The target was a rubrerythrin diiron-binding domain-containing protein from Chloroflexota.

Target sequence: MDWLSFLKIMAMEEHAARAKYQLAMDLAEDQELKAFFERLRDEEAFHAQFLEGEYEKLEKKLAAQG

Starting nanobody, numbered sequentially rather than by an antibody scheme: QVQLQESGGGSVQPGGSLTLSCAASGYALRRYAMGWFRQAPGKENEGVAAITSVFKVTTYADSVKGRFTISRDNAKDTVYLRMNSLKPEDTAIYYCASGDYLSDGPRRYDYWGQGTQVTVSS

Predicted structure:
């Protein structure tokens, strides 16, 4: 597995975690629990976007090498 | 500075279709998550659709799933919202926004367009 494939897989796993926390947030009735899942959802979304950016940086670096 | 400009709004009959465009200038959109938001008179701003920068992962409000499609063309620094099967309750000012990550909350977005009006009435 090359590093581009690894970063893409990790980004998609973070997106899957985000989606699961969104579902948990939607289903929870307790407001403190909703807020807890909302925070986790946002953290996963940030991680996913960060990994997408790192993927693009690596992709461009490898393309420049030839 | 990112500057966002929406276009493509207008008046249509129920069941009609529109495609909104959001063009960026002075900055490259490929680094940002992008969202469409809408605000009807007397209502809060609500998230409609959002899309991530590179892998283009999307989310939609339940009220628009199956009818609206968000897409992006990073080479043109443009984001689109294709709206099909429009209903009177879709009437609103639609805003394009950019932020650091995928969110349905308007406070998570740093840059906003001026808005384009969509009116759906018989």
């Amino acid at each position: 597995m090359d590093w581009l494939s690894f970063l893409k897989i990790m980004a998609m796993e973070e997106h899957a975690a985000r989606a699961k926390y969104q579902l948990a947030m939607d289903l929870a009735e307790d407001q403190e629990l909703k807020a807890f899942f909302e925070r986790l959802r946002d953290e996963e979304a940030f991680h996913a976007q960060f990994l997408e950016g790192e993927y693009e940086k690596l992709e461009k670096k490898l393309a420049a090498q030839g | 500075q990112v500057q966002l400009q929406e276009s493509g709004g207008g008046s249509v009959q129920p069941g009609g279709s529109l495609t909104l465009s959001c063009a960026a200038s002075g900055y490259a959109l490929r680094r940002y998550a992008m969202g469409w938001f809408r605000q009807a008179p007397g209502k809060e701003n609500e998230g409609v659709a959002a899309i991530t920068s590179v892998f283009k992962v999307t989310t939609y409000a339940d009220s628009v799933k199956g009818r609206f499609t968000i897409s992006r063309d990073n080479a043109k620094d443009t984001v689109y919202l294709r709206m099909n099967s429009l209903k009177p309750e879709d009437t609103a000012i639609y805003y394009c926004a950019s932020g650091d990550y995928l969110s349905d909350g308007p406070r998570r977005y740093d840059y906003w367009g001026q808005g384009t009006q969509v009116t759906v009435s018989s």

All structures and binding effects described here were computed, and none was measured.

## Design 1: R30W and D100R

In the starting binder, R30 in CDR1 sat near the like-charged target K60, and D100 in CDR3 grazed target Q49. Together, R30W and D100R were predicted to favor binding, and the design became the running best.

W30 lay against target G53, E56, K57 and K60, while R100 only brushed F46 and Q49. Binder S53 gained backbone hydrogen bonds to target Q49 and E52, and binder R31 lost its own to Q49. Added packing and reduced repulsion may have helped, but neither mutation was tested alone.

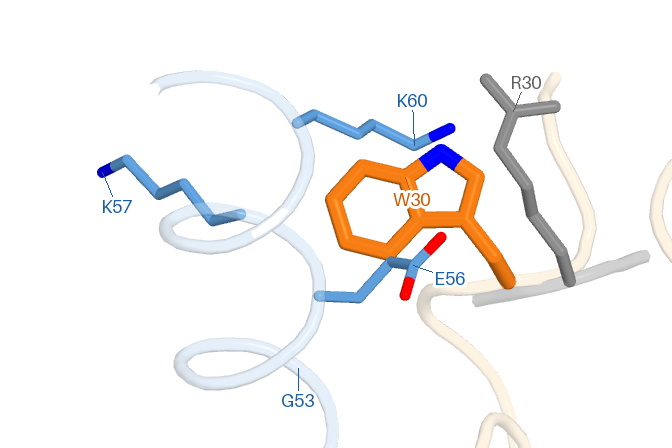
R30W, with the old side chain in gray, the new one in orange, and target G53, E56, K57 and K60 in blue. The close-ups each come from a single predicted structure, whose polar contacts are dashed; only those that persist from model to model count as bonds in the text.

## Design 2: R100H and Y101F

Binder R100 lightly touched target F46 and Q49, and its neighbor Y101 rested on target D42, A45 and F46. On this prediction, R100H with Y101F made binding about the same, so the running best stayed.

H100 settled against target F46, and F101 kept the tyrosine's packing partners. This suggested that the hydroxyl of Y101 contributed little.

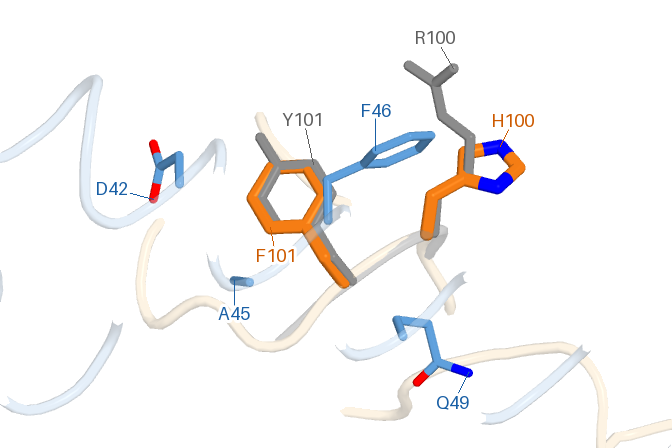
Y101F and R100H with target D42, A45, F46 and Q49.

## Design 3: Y101I and L102K

In CDR3, Y101 covered target D42, A45 and F46, and L102 leaned on target R18. Applied to this binder, Y101I and L102K were predicted to be highly detrimental to binding, and were dropped.

The complex could not be modelled reliably, leaving no new contacts to interpret. A beta-branched isoleucine may have fitted the ring's site poorly, and lysine may have been repelled by target R18.

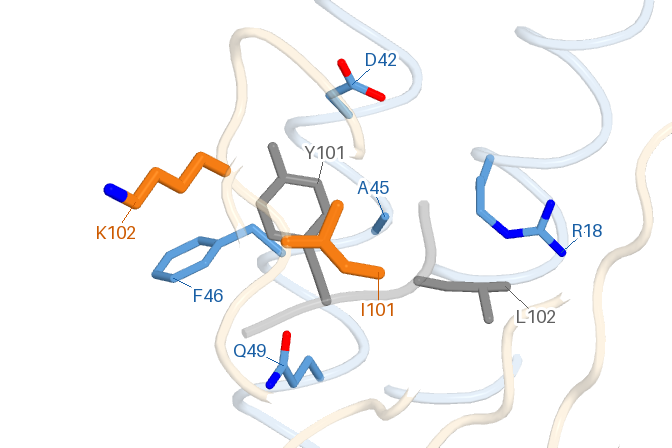
Y101I and L102K with target R18, D42, A45, F46 and Q49.

## Design 4: W30R and R100L

Binder W30 lay across target G53, E56, K57 and K60, while R100 skimmed target F46 and Q49. After W30R and R100L, the binder showed a loss in predicted affinity relative to the running best, which was retained.

R30 packed against target E56 and formed a salt bridge with it, but again sat near K60. L100 only grazed target Q49, and binder S53 lost its backbone hydrogen bond to that residue. Losing either the tryptophan's packing or the charge at position 100 could have been responsible.

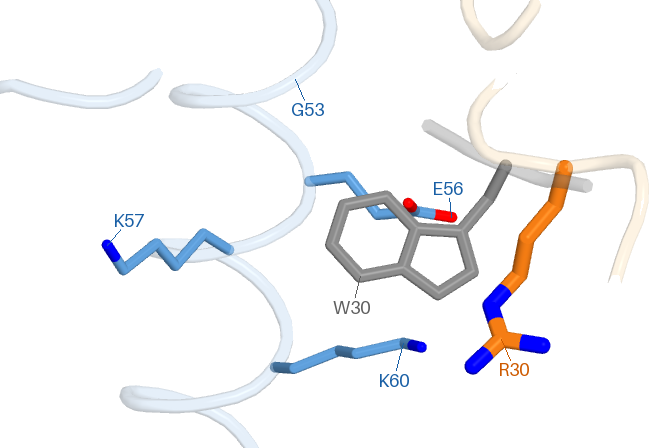
W30R with target G53, E56, K57 and K60.

## Design 5: W30R and T52S

Binder W30 covered target G53, E56, K57 and K60. In CDR2, T52 rested on target H15 and hydrogen-bonded to target E52. For the W30R and T52S variant, binding was expected to be stronger than the running best's, and both mutations were carried forward.

R30 made the same contacts as in design 4. S52 kept the bond to target E52 but no longer packed against H15. Binder S53 gained a hydrogen bond to target E52 and lost its backbone bond to Q49, while binder R31 regained one to Q49. Since design 4 shared W30R, the difference lay in having S52, keeping R100, or both. The smaller serine may have let CDR2 settle more favorably around target E52.

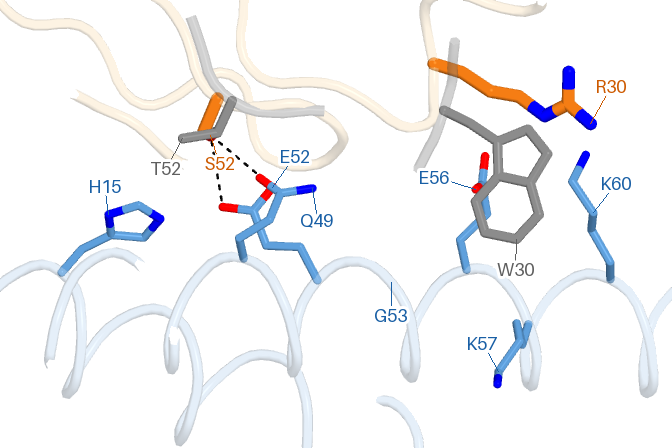
W30R and T52S with target H15, Q49, E52, G53, E56, K57 and K60.

## Design 6: R30T and S53W

Binder R30 formed a salt bridge with target E56, and S53 hydrogen-bonded to target Q49 and E52. Swapping in R30T and S53W left a much weaker predicted binder, which was set aside.

T30 made no lasting contact. W53 lay against target Q49 and G53 and hydrogen-bonded to E56, but the serine's bonds were gone, as was the backbone bond from binder R31 to Q49. The bulky ring's contacts apparently could not make up for the polar interactions lost across both loops.

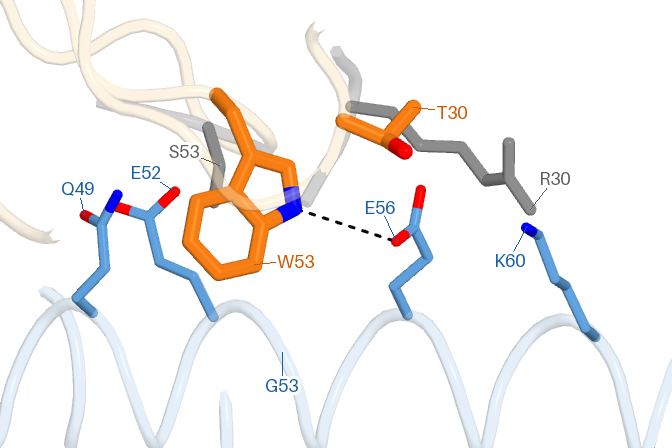
S53W and R30T with target Q49, E52, G53, E56 and K60.

## Design 7: S53L and R108K

Binder S53 bonded to target Q49 and E52, and R108 in CDR3 formed a salt bridge with target D42. The combination of S53L and R108K was computed to disfavor binding and was not kept.

K108 preserved the salt bridge, whereas L53 merely brushed target Q49, E52 and E56. Binder R30 also stopped packing against E56. S53L seemed the likelier cause, since a leucine side chain cannot form hydrogen bonds.

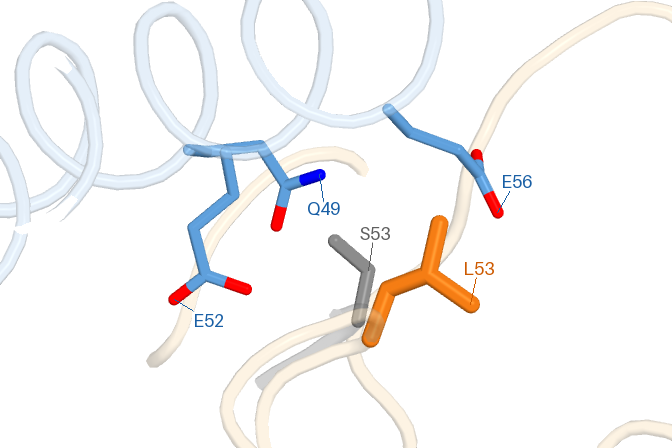
S53L with target Q49, E52 and E56.

## Design 8: S52Q and Y101A

Binder S52 hydrogen-bonded to target E52, and Y101 lay over target D42, A45, F46 and Q49. On this prediction, S52Q with Y101A made binding far weaker, and the running best stood.

No dependable binding arrangement emerged. Alanine would remove most of the tyrosine's packing surface, and glutamine might crowd CDR2, but both explanations remained conjecture.

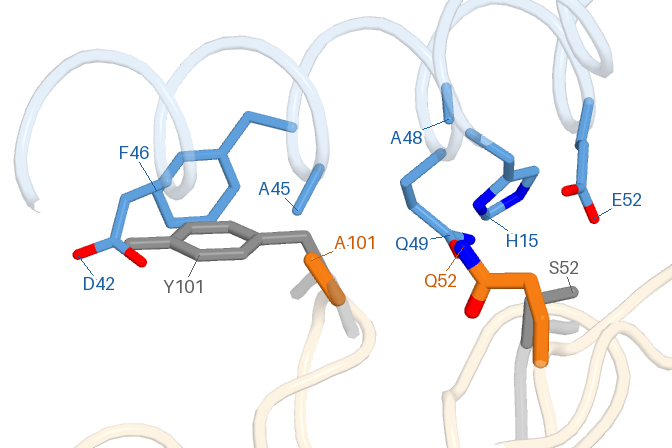
Y101A and S52Q with target H15, D42, A45, F46, A48, Q49 and E52.

## Design 9: R100Y and L102T

Binder R100 grazed target Q49, and L102 rested against target R18. Applied to the running best, R100Y and L102T were predicted to be very harmful to binding, and were discarded.

Y100 packed against target F46 and Q49, but T102 left R18 and only skimmed D42 and A45. Between them, binder Y101 lost its packing against target D42 and Q49. The new ring and the short, polar threonine may have shifted CDR3 out of its preferred position.

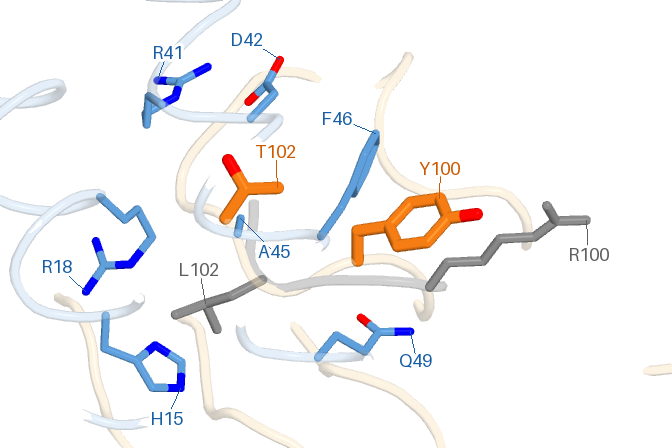
L102T and R100Y with target H15, R18, R41, D42, A45, F46 and Q49.

## Design 10: R100L and L102T

The same binder residues were mutated, R100 at the fringe of target Q49 and L102 against target R18. After R100L and L102T, the binder showed lower computed affinity than the running best and was not adopted.

L100 met target F46, while T102 made only glancing contacts with R41, D42 and A45. Packing against target D42 passed from binder Y101 to R108, and binder R31 and S53 lost hydrogen bonds to target Q49. Alongside T102, leucine at position 100 appeared less costly than tyrosine. L102T was a plausible liability in both designs, though it was never isolated.

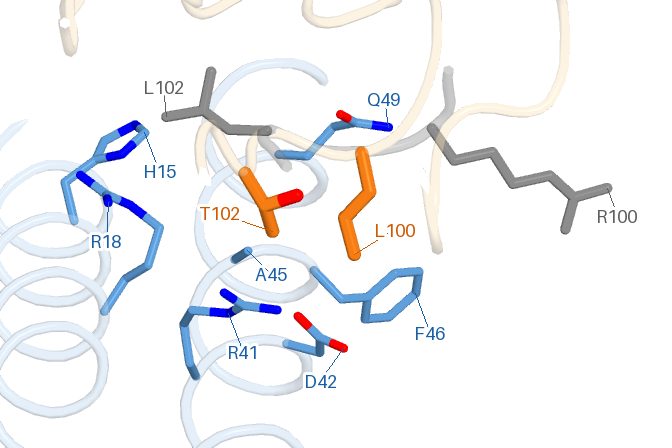
L102T and R100L with target H15, R18, R41, D42, A45, F46 and Q49.

## Design 11: Y32R and G105D

Y32 in CDR1 lightly touched target Q49, and G105 in CDR3 had no persistent target contact. For the Y32R and G105D variant, binding was expected to be stronger, and it became the running best.

R32 still only grazed target Q49, and D105 sat near the like-charged target E38, so their own contacts did not explain the gain. Nearby, binder R31 took over the salt bridge to target E56 from R30 and packed against K57, although it also approached K60. The benefit may have come indirectly, through a rearranged CDR1.

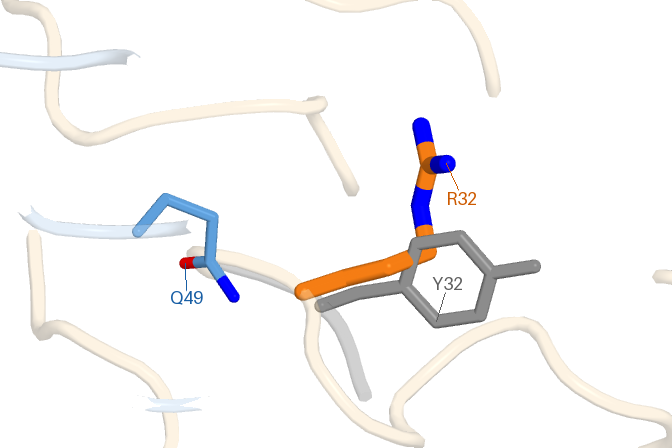
Y32R with target Q49.

## Design 12: S53N and F55L

In CDR2, S53 bonded to target Q49 and E52. F55 nestled among target K8, A11, M12, E52 and Y55, with a backbone hydrogen bond to E52. Swapping in S53N and F55L left the nanobody a far weaker binder in the prediction, and neither was kept.

N53 only brushed target Q49, E52 and E56. L55 lost target A11 but kept the other contacts, and binder R31 lost its salt bridge to target E56. Polarity alone seemed insufficient at position 53, and leucine probably filled the ring's site less completely.

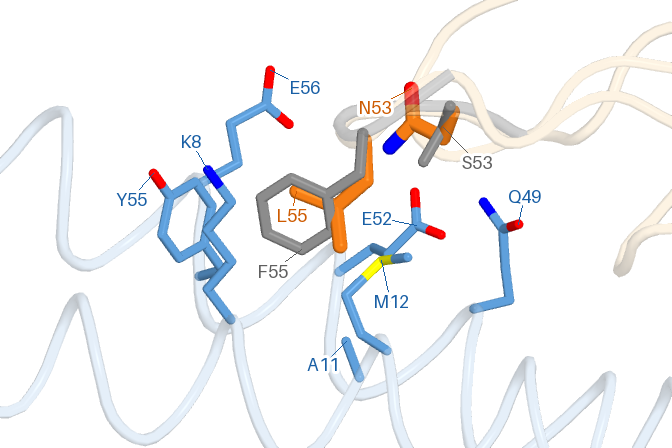
F55L and S53N with target K8, A11, M12, Q49, E52, Y55 and E56.

## Design 13: F55D and T59W

Binder F55 occupied the patch around target A11, M12 and Y55, while T59, also in CDR2, just reached target R18. F55D with T59W was predicted to strongly disfavor binding, and the pair was dropped.

The binder could not be placed with confidence. Aspartate would put a negative charge on a largely nonpolar patch beside target E52, a likely penalty, although the bulk of W59 could also have contributed.

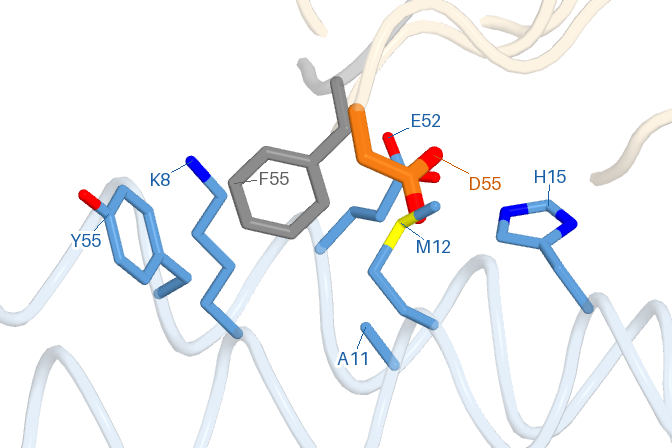
F55D, with the variant laid onto the earlier design's pose, beside target K8, A11, M12, H15, E52 and Y55.

## Design 14: R31Q and L102M

Binder R31 paired with target E56, packed against K57 and lay near K60, while binder L102 leaned on target R18. On this prediction, R31Q and L102M made little difference to binding, and the running best was unchanged.

Q31 skimmed target Q49, G53, E56 and K57, and M102 lightly touched target H15, R18 and A45. Relief of the repulsion from K60 may have offset the lost salt bridge. At position 102, hydrophobic bulk perhaps mattered more than close contact with R18.

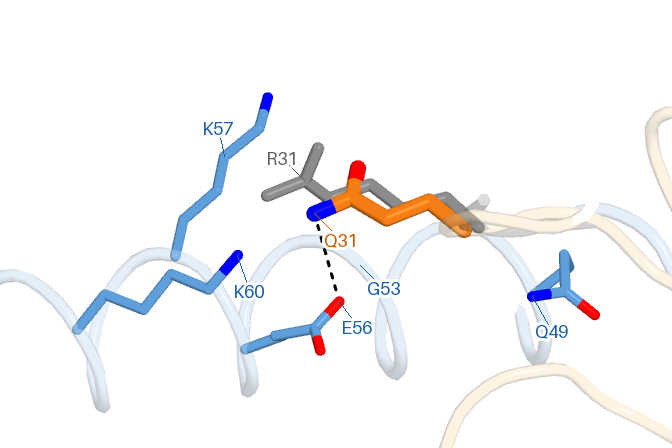
R31Q with target Q49, G53, E56, K57 and K60.

## Design 15: R31F and S53T

Binder R31 engaged target E56 and K57, and S53 hydrogen-bonded to target Q49 and E52. Applied together, R31F and S53T were predicted to be detrimental to binding and were not carried forward.

F31 made a backbone hydrogen bond to target Q49 but lost the arginine's contacts. T53 kept the serine's bonds, added another to target E52 and packed against Q49. Its contacts offered no reason for the decline, and design 14 had tolerated losing the salt bridge, so the cause stayed unclear.

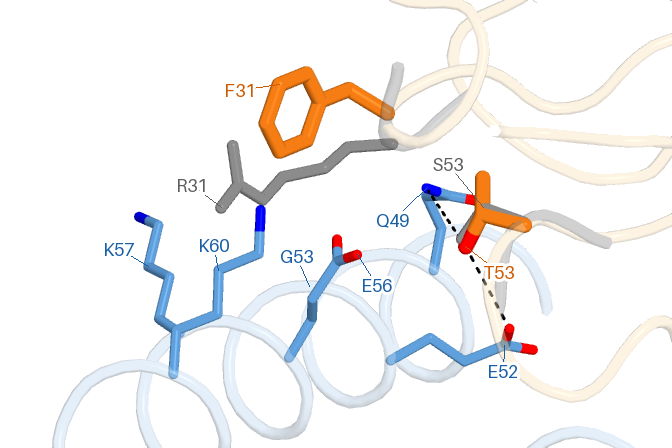
R31F and S53T with target Q49, E52, G53, E56, K57 and K60.

## Design 16: V54K and Y101R

V54 in CDR2 sat against target E52, Y55 and E56, with a backbone hydrogen bond to E52. Binder Y101 covered target D42, A45 and F46. After V54K and Y101R, predicted affinity was roughly level with the running best, which stayed in place.

K54 gave up packing against target E56, kept the other contacts and formed a salt bridge with E59. R101 retained the tyrosine's packing partners and hydrogen-bonded to the backbone of target D42. Binder R31 traded its salt bridge for packing against target G53 and E56, and neared the like charge of K57. Gains and losses may have cancelled, with arginine's long, flat-ended side chain standing in for the ring.

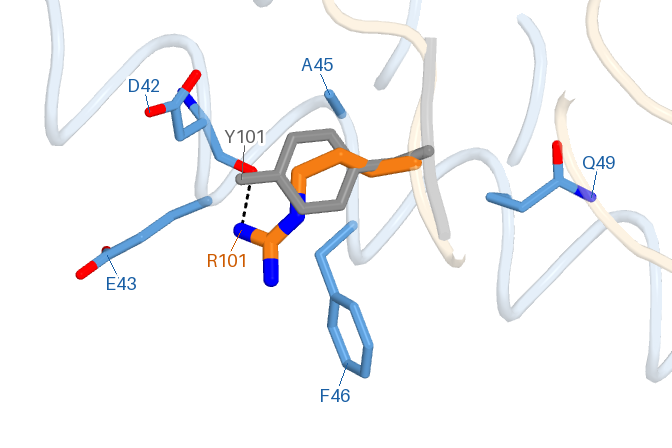
Y101R with target D42, E43, A45, F46 and Q49.

## The overall best

Design 11 was the overall best, with a confidently modelled interface and far better predicted binding than the start. It carried Y32R, T52S, D100R and G105D, with position 30 back at arginine.

Final sequence: QVQLQESGGGSVQPGGSLTLSCAASGYALRRRAMGWFRQAPGKENEGVAAISSVFKVTTYADSVKGRFTISRDNAKDTVYLRMNSLKPEDTAIYYCASGRYLSDDPRRYDYWGQGTQVTVSS

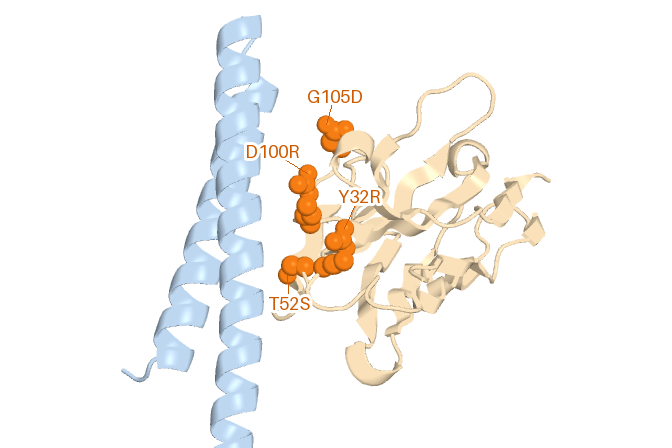
The whole final complex, with the target in pale blue, the binder in pale orange and the side chains that differ from the start as orange spheres.

## What the predictions favored

CDR2 carried much of the interface. The predictions favored small hydroxyl side chains at binder positions 52 and 53, bonding to target E52 and Q49. Beside them, hydrophobic V54, F55 and V57 covered the helical surface around target M12, H15 and Y55, although lysine was tolerated at position 54 alongside Y101R.

In CDR3, they favored a large side chain with a flat group at position 101 (tyrosine, phenylalanine or arginine) over target D42, A45 and F46, and leucine or methionine at 102. Binder D104 and R108 supplied opposite charges to target R41 and D42, though D104 was never varied. Arginines at binder positions 32 and 100 and aspartate at 105 accompanied gains despite little direct contact, while the salt bridge from binder R31 to target E56 appeared replaceable.

Because mutations came in pairs, the warnings for individual positions remained inferences. The predictions went against designs that replaced binder S53, put glutamine at 52, exchanged F55 for leucine or aspartate, put leucine or tyrosine at 100, reduced Y101 to isoleucine or alanine, or placed lysine or threonine at 102.